The target is the transcriptional regulatory protein DegU, possibly represented here by only part of the full protein. Its binding site is a largely nonpolar surface, formed by two helical segments and the neighbouring strand and loops.

Target sequence: MTTVLIEDYALLRVAIQHVLERVRNAEDILAISPAHLLNMPGSINRPVELLVVGCSGVAEPDIGLLSQAMALFMPRLVLALYSVLDQSVMAACARAGVAGYLPKASSPDALAAAVSLVLAGGECYPQPAARLLGASQNPVQELRELTQRQEEILQLLVQGKTMREIGQHVGISVATVKSHARTLYWKLNARNQAEAAYIAVQMGLVRGSGKPGDST

The binder is a nanobody, which starts from this sequence: QVQLQESGGGLVQAGGSLRLSCAASGNTFGTTAMGWFRQAPGKEREFVAAINLAFEVTYDADSVKGRFAISRDNAKNTVYLQMNSLKPEDTAVYYCAALLGPRLASDADDYDYWGQGTQVTVSS

In silico complex, binder last:
């Protein structure tokens, strides 16, 4: 079994590697910098079980690093570590099936526990992200009860439409729209429209074009 | 429940091209990856290519690298497999598959939903 660790800060890379060695008894940990990743050959000789990526806290470089590492190693599991929590990186991780998003400042024991949880099939996200995500991989099963009407309303909410505009578009009263929205917020574990829109984008529920009624 | 429908298979001469499509329908929320597998007569099902839907990272089996390309249509729940420079050994039934949750895998056992398959036959 192979674990890959990518971390730019050399002292932290060694410390994280030692934690990973304790958790896995792993004889096969490849610990590298992001710069080393760019110079890697096109493939690795064995399957990668776990990829651990140290993120900088700047969204575009972090997403690029994650994408490059995933393409090269084709890991079964990914755990991302952050210096500074970035909501857009966290959302992208969740949508991509990354199993966790943890601070680099985590204690060795906390990191070891998180790695053990991820290897057992669990997820490890900050408390606000965990609530926003609902069920990690299967918000789909918990949200199977979204009616077609609720999905339509959700799309319009994400576009920034008012309840009145939604009622006009869908052909129902504002009171009926609010009733649907309240049920939708409950199903998404959201407290308001802004939170529901954020969750919908994070979970990939909304993919529409910019034009209503024109998607093909 | 995700339902997958493949199309685009058929008979083609060696050196030719085909494009397979996989349309996903039903409750596709939470799908993190889609992929293609193939099974030749008398052989086990083999990984061909996959795409992570959020990052659009693609994975290709060594046997098809440089010849096949997986892609997706952002406006539809559809994934494509462009197959170029086809060889007789590419003859197989091609299956579309979808994966839910925090997994990124080329192992068929990790995929949650499967299509019915489409036949690709490459003549010499």
């Amino acid at each position: 079994m192979t674990t890959v660790l990518i971390e730019d800060y050399a002292l932290l890379r060694v410390a994280i590697q030692h934690v990973l060695e304790r958790v896995r008894n792993a004889e096969d940990i490849l610990a590298i910098s992001p710069a080393h990743l760019l110079n890697m050959p096109g493939s690795i000789n064995r399957p990668v079980e776990l990829l651990v990526v140290g993120c900088s806290g700047v969204a575009e470089p972090d997403i690029g690093l994650l994408s490059q590492a995933m393409a090269l190693f084709m890991p079964r599991l990914v755990l991302a570590l952050y210096s500074v929590l970035d909501q857009s990186v966290m959302a992208a991780c969740a949508r991509a099936g990354v199993a966790g998003y943890l601070p680099k400042a985590s204690s060795p024991d906390a990191l070891a526990a998180a790695v053990s949880l991820v290897l057992a099939g669990g997820e490890c996200y900050p408390q606000p992200a965990a609530r926003l995500l609902g069920a990690s991989q299967n918000p789909v099963q918990e949200l199977r009860e979204l009616t077609q009407r609720q999905e339509e309303i959700l799309q319009l909410l994400v576009q920034g439409k008012t309840m009145r505009e939604i009622g006009q578009h869908v052909g129902i009263s504002v009171a009926t729209v609010k009733s649907h929205a309240r049920t939708l917020y409950w199903k998404l574990n959201a407290r308001n429209q802004a939170e529901a829109a954020y969750i919908a984008v994070q979970m990939g529920l909304v993919r529409g074009s910019g034009k209503p009624g024109d998607s093909t | 429940q995700v339902q997958l429908q493949e199309s685009g298979g058929g008979l083609v001469q060696a050196g030719g091209s085909l494009r397979l499509s996989c349309a996903a329908s039903g409750n596709t929320f939470g799908t993190t990856a889609m992929g293609w597998f193939r099974q030749a007569p008398g052989k086990e099902r083999e990984f061909v290519a996959a795409i992570n839907l959020a990052f659009e990272v693609t994975y290709d089996a060594d046997s098809v690298k440089g010849r096949f390309a997986i892609s997706r249509d952002n406006a539809k729940n559809t994934v494509y497999l462009q197959m170029n420079s086809l060889k007789p050994e590419d003859t197989a039934v091609y299956y579309c598959a979808a994966l839910l949750g925090p997994r990124l895998a080329s192992d068929a056992d990790d995929y949650d939903y499967w299509g019915q398959g489409t036949q690709v036959t490459v003549s010499s």

Residues are numbered sequentially along each chain, not by an antibody scheme. All structures and binding effects here are computed, and would need experiments to confirm them.

In the starting model, the binder's CDR2 loop lies across the target helices, around Met70 and Ala96. CDR1 touches the site at target Ala96 and Gly97, while CDR3 reaches the strand and loop region, where binder Asp110 forms a salt bridge with target Arg76. Each variant makes one substitution in the current lead, meaning the best design so far, and is compared with it.

We begin with tyrosine 59 to isoleucine in CDR2, where the tyrosine rests against target Met74. The predicted effect on binding is strongly negative. The variant cannot be placed on the target with confidence, so there are no new contacts to read. A short, branched side chain probably cannot cover the surface that the ring reaches.

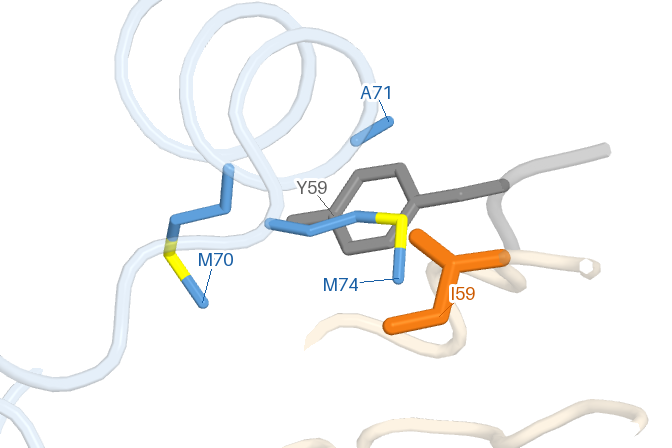
Tyrosine 59 to isoleucine, with the old side chain in gray, the new one in orange, and target Met70, Ala71 and Met74 in blue. In every panel, a dashed line is a polar contact in that particular model; the discussion ignores those that don't recur across predictions.

Next is proline 102 to leucine in CDR3. The proline touches target Gly97, Ala99 and Glu123. Predicted binding after the substitution is worse than that of the current lead. The binder shifts, and Leu102 keeps only the contact with Glu123. Proline's compact ring may fit this surface better, and its restricted backbone may help hold the loop in shape.

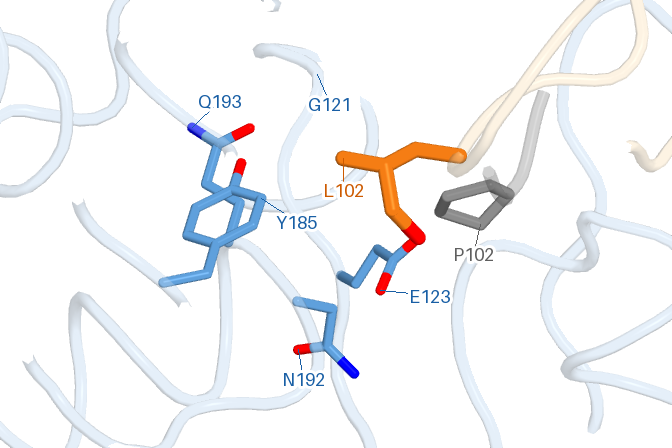
Proline 102 to leucine, with the earlier binder overlaid on the new pose, near target Gly121, Glu123, Tyr185, Asn192 and Gln193.

Asparagine 27 to arginine changes a CDR1 residue that has no stable contact with the target. With arginine installed, the nanobody is expected to bind about as well as before. Its placement changes, but Arg27 finds no lasting partner either, which may be why the added charge brings nothing.

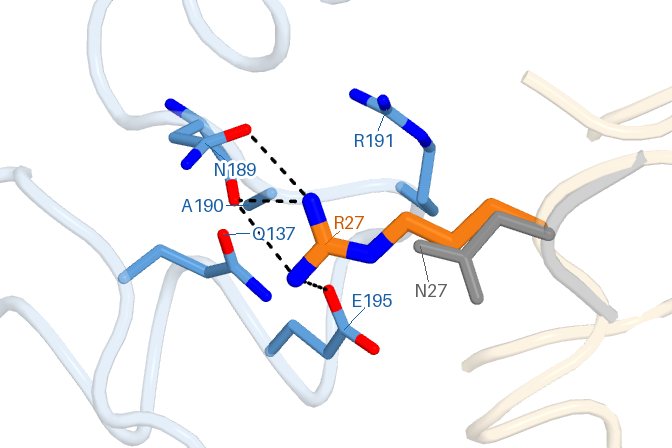
Asparagine 27 to arginine, with the earlier binder overlaid on the new pose, near target Gln137, Asn189, Ala190, Arg191 and Glu195.

Now take tyrosine 59 to tryptophan, again replacing the ring that lies on target Met74. The computed verdict is a large gain, and this variant becomes the current lead. Trp59 touches target Met70 and Ala71 as well as Met74, and forms a hydrogen bond to the Met70 backbone. The pose adjusts, and binder Asn52 also comes against Met70. Tryptophan offers a broad nonpolar face together with an NH donor, a combination that plausibly suits a helix end bearing methionines and accessible backbone carbonyls.

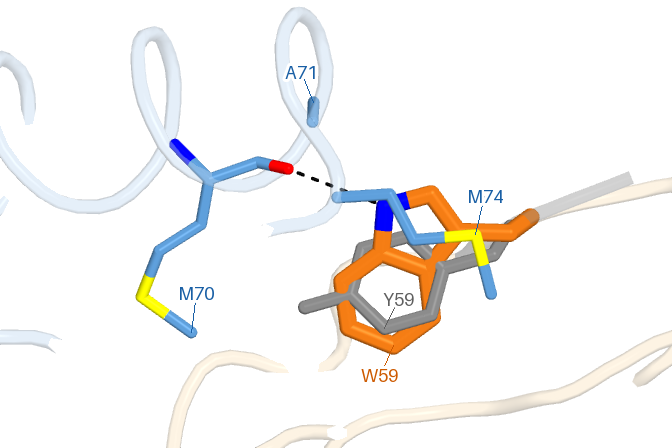
Tyrosine 59 to tryptophan, beside target Met70, Ala71 and Met74.

In CDR3, leucine 104 to isoleucine alters a residue that touches target Met70 and shares a backbone hydrogen bond with target Arg76. Of the two designs, the better predicted binder is the variant, so Ile104 is carried forward with Trp59. It keeps both interactions and adds contacts with target Pro75, Val78, Gly97 and Val98. Its neighbour Ala105 now meets target Met74 and makes a backbone hydrogen bond with Pro75. Since leucine and isoleucine are isomers, the likely lesson is shape: branching nearer the backbone seems to seat this stretch of loop more closely.

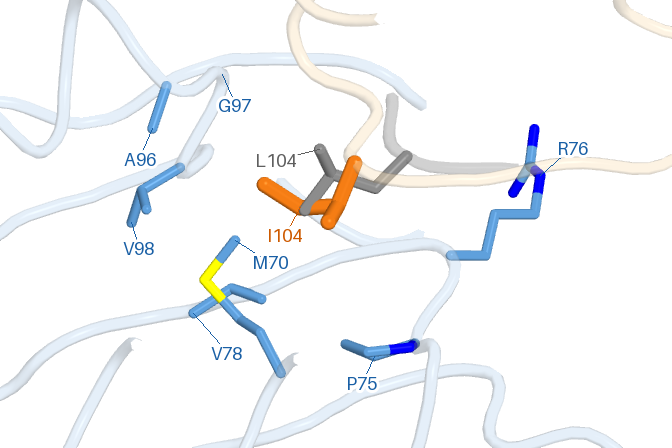
Leucine 104 to isoleucine, with the earlier binder overlaid on the new pose, among target Met70, Pro75, Arg76, Val78, Gly97 and Val98.

Consider phenylalanine 55 to histidine. This CDR2 ring sits between the target helices, against Ile63, Leu66, Met70, Ala92 and Ala96. The modelled effect on binding is strongly negative, and no reliable pose emerges. All five of those partners are nonpolar, so the smaller, polar histidine would probably give up its bonds to water with little in return.

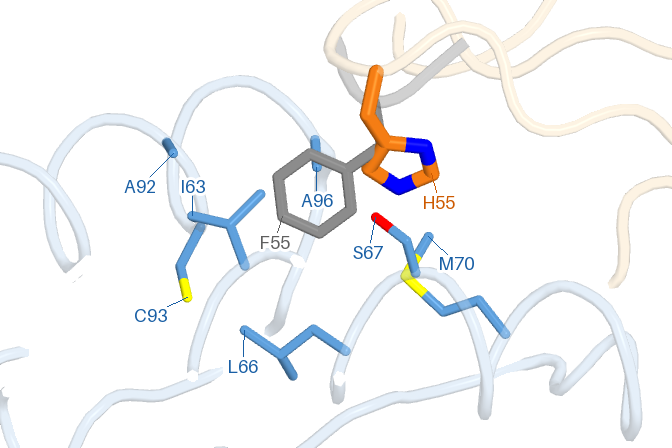
Phenylalanine 55 to histidine, with the variant overlaid on the earlier pose, among target Ile63, Leu66, Met70, Ala92 and Ala96.

Tryptophan 59 to isoleucine replaces a residue that, in the current lead, covers target Met70, Ala71 and Met74 and hydrogen-bonds to the backbone of the first two. Predicted binding is far worse than that of the lead, with no trustworthy placement on the target. Isoleucine has now fared badly against both aromatic residues, which suggests that this position needs reach and a flat face, perhaps with a donor, beyond simple hydrophobicity.

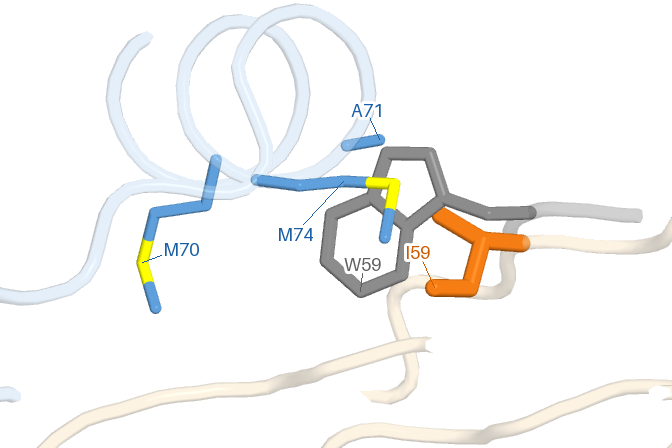
Tryptophan 59 to isoleucine, beside target Met70, Ala71 and Met74.

Alanine 105 to methionine lengthens the CDR3 residue that touches target Met74 and bonds to the backbone of Pro75. With methionine in place, the model gives an equivalent binder, and the lead keeps alanine. Met105 makes the same contacts. The hydrogen bond belongs to the main chain, and the extra side-chain atoms apparently add little.

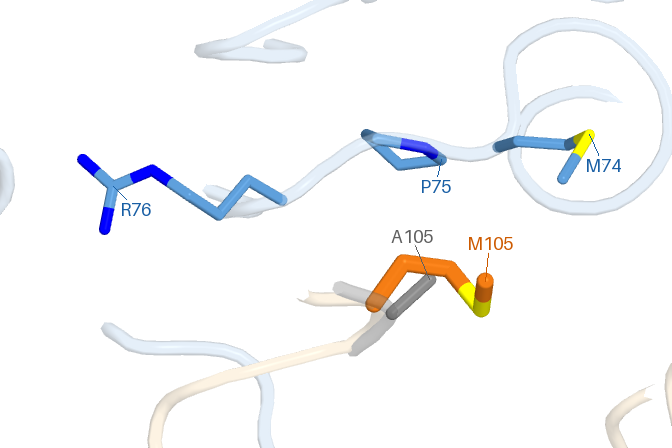
Alanine 105 to methionine, beside target Met74, Pro75 and Arg76.

Phenylalanine 55 to tyrosine adds a hydroxyl to the ring lodged among target Ile63, Leu66, Met70, Ala92 and Ala96. The computed verdict is a large loss. Tyr55 stays in the patch but trades Leu66 for Ser67. In CDR3, Ile104 loses target Pro75 and Val98, while Ala105 exchanges target Met74 for Arg76. The hydroxyl is probably hard to accommodate in these nonpolar surroundings, and the disturbance seems to spread to another loop.

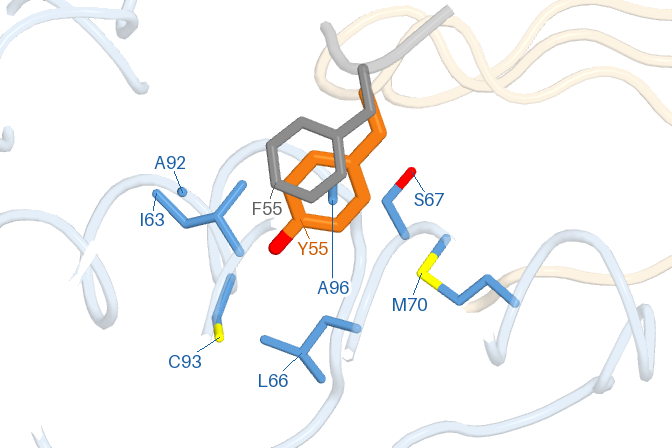
Phenylalanine 55 to tyrosine, with the earlier binder overlaid on the new pose, among target Ile63, Leu66, Ser67, Met70, Ala92 and Ala96.

Alanine 33 to serine concerns a CDR1 residue with no persistent target contact. Between the current lead and the variant, the prediction favors the variant, and Ser33 is carried forward. The serine makes no lasting contact either; the binder moves, and its Ile104 loses touch with target Pro75. These contacts do not explain the improvement.

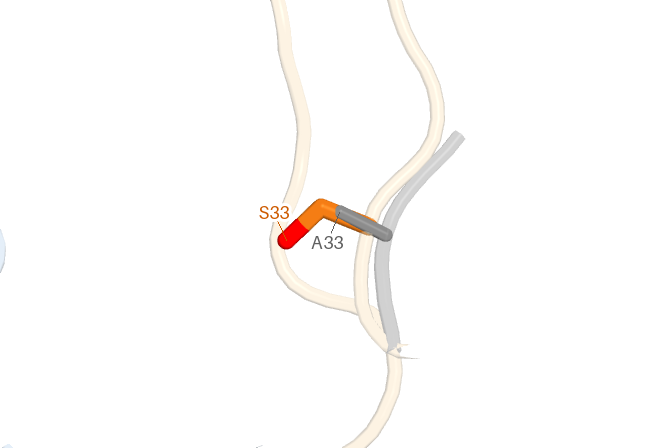
Alanine 33 to serine, with no target residue close enough to be drawn.

Back in CDR2, asparagine 52 to tyrosine replaces a residue that touches target Met70 and hydrogen-bonds to the backbone of target Ala96. The predicted effect is strongly negative, and the model finds no convincing bound arrangement. A bulky ring probably cannot fit where the short amide sits, or reproduce the geometry of its hydrogen bond.

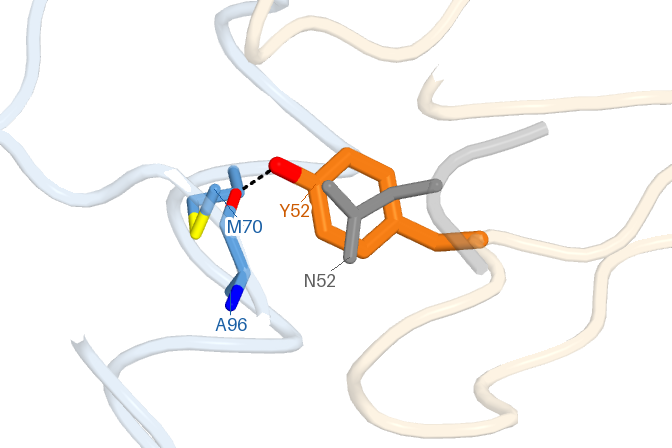
Asparagine 52 to tyrosine, beside target Met70 and Ala96.

Threonine 32 to aspartate puts a charge on the CDR1 residue lying against target Ala96 and Gly97. Binding is computed to be far worse than that of the current lead, and the pose is uncertain. Neither target residue offers a positive charge, so a carboxylate here would likely be partly buried without compensation, possibly near backbone oxygens that repel it.

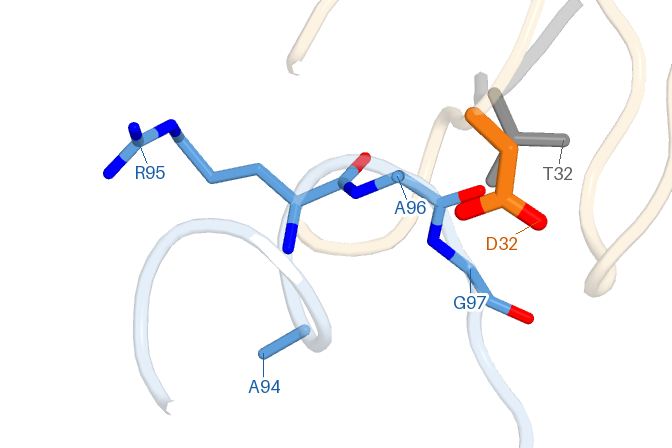
Threonine 32 to aspartate, beside target Ala94, Arg95, Ala96 and Gly97.

Phenylalanine 55 to tyrosine is now made in the lead that carries Ser33, where the ring has the same five nonpolar partners on the target helices. With tyrosine installed, the nanobody is expected to be a far inferior binder. This time it shifts, and Tyr55 holds no stable contact at all. Binder Trp59 loses its packing and hydrogen bond with target Ala71, and the framework residue Phe47 loses a contact with target Met74. The structural response differs between the two backgrounds, but both suggest that the patch tolerates a hydroxyl poorly.

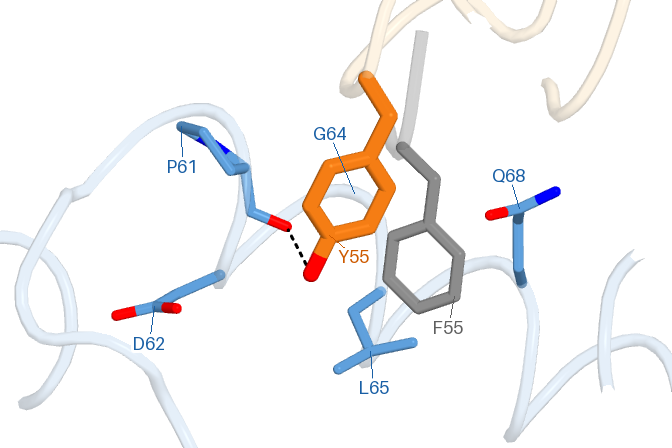
Phenylalanine 55 to tyrosine, with the earlier binder overlaid on the new pose, near target Pro61, Asp62, Gly64, Leu65 and Gln68.

Turn to phenylalanine 29 to glutamine in CDR1. The ring touches target Leu143 in the starting model but has no regular partner in the current lead. The predicted verdict is neutral, and the lead is unchanged. Gln29 also lacks a partner, although binder Arg103 picks up a contact with target Arg76. Position 29 appears to lie outside the working interface.

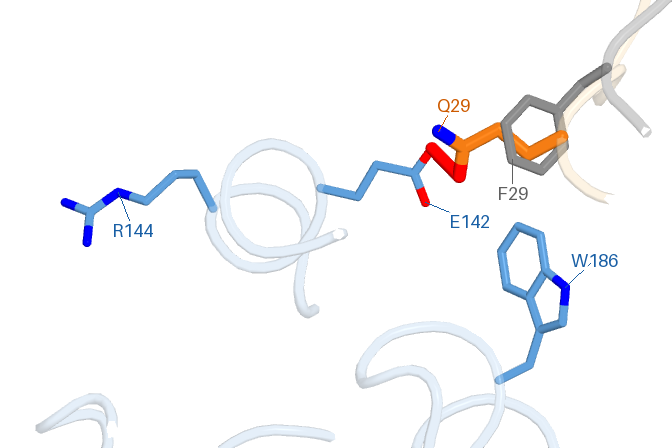
Phenylalanine 29 to glutamine, near target Glu142, Arg144 and Trp186.

Valine 57 to methionine changes the CDR2 residue that rests on target Ser67, Met70 and Ala71. Of the two designs, the better predicted binder is the current lead. Met57 reaches the same three residues, but the pose moves and binder Asn52 loses its contact with Met70. The longer, more flexible chain may displace the loop without finding any new partner.

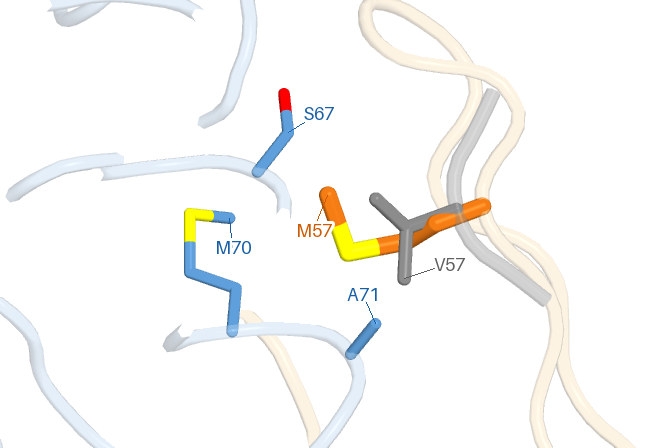
Valine 57 to methionine, beside target Ser67, Met70 and Ala71.

Phenylalanine 55 to leucine puts an aliphatic side chain in place of the ring that touches target Ile63, Leu66, Met70, Ala92 and Ala96. The modelled effect on binding is neutral, and the lead keeps phenylalanine. Leu55 retains Leu66, Met70 and Ala96, while binder Trp59 loses its hydrogen bond to target Ala71. Set beside histidine and tyrosine, this result suggests that being nonpolar matters more here than being aromatic.

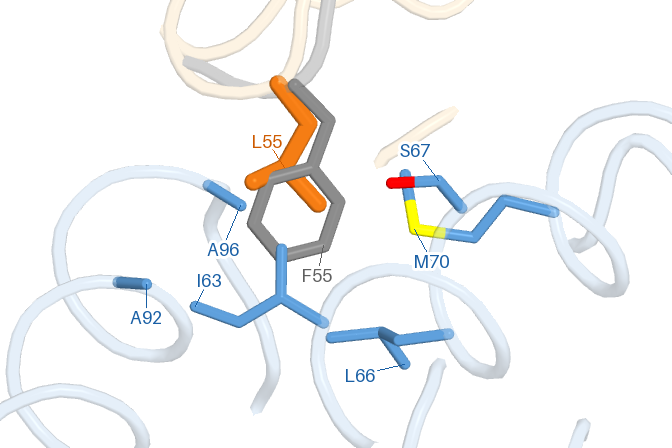
Phenylalanine 55 to leucine, among target Ile63, Leu66, Ser67, Met70, Ala92 and Ala96.

The best design overall carries tyrosine 59 to tryptophan, leucine 104 to isoleucine and alanine 33 to serine. It is predicted to bind far better than the start, and its interface is modelled with confidence.

Its sequence is: QVQLQESGGGLVQAGGSLRLSCAASGNTFGTTSMGWFRQAPGKEREFVAAINLAFEVTWDADSVKGRFAISRDNAKNTVYLQMNSLKPEDTAVYYCAALLGPRIASDADDYDYWGQGTQVTVSS

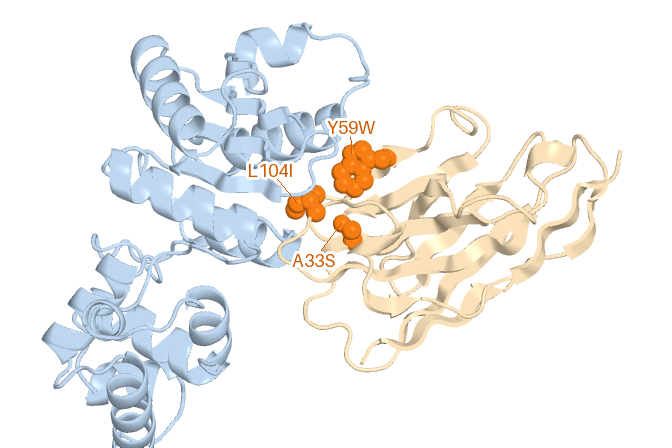
The whole final complex, with the target in pale blue, the binder in pale orange and the side chains that differ from the start as orange spheres.

For this target, the predictions favor close nonpolar packing around Met70, supported by hydrogen bonds to the target backbone. CDR2 carries much of the interface. Position 59 does best with tryptophan, whose broad ring spans target Met70, Ala71 and Met74. Position 55 needs a nonpolar side chain between the helices, either phenylalanine or leucine. Compact valine is preferred at 57, and asparagine at 52, where it bonds to the backbone of target Ala96.

In CDR3, the predictions favor proline at 102 and isoleucine at 104, with the main chain of residues 104 and 105 paired to target Arg76 and Pro75. The salt bridge from binder Asp110 persists, though no variant tests it. In CDR1 they favor uncharged threonine at 32 and, for reasons the contacts leave open, serine at 33. The substitutions tried at 27, 29 and 105 make little difference.

The choices to avoid, according to the models, are a polar ring at 55, a negative charge at 32, added bulk at 52 or 57, leucine at 102, and a short aliphatic side chain in place of the ring at 59.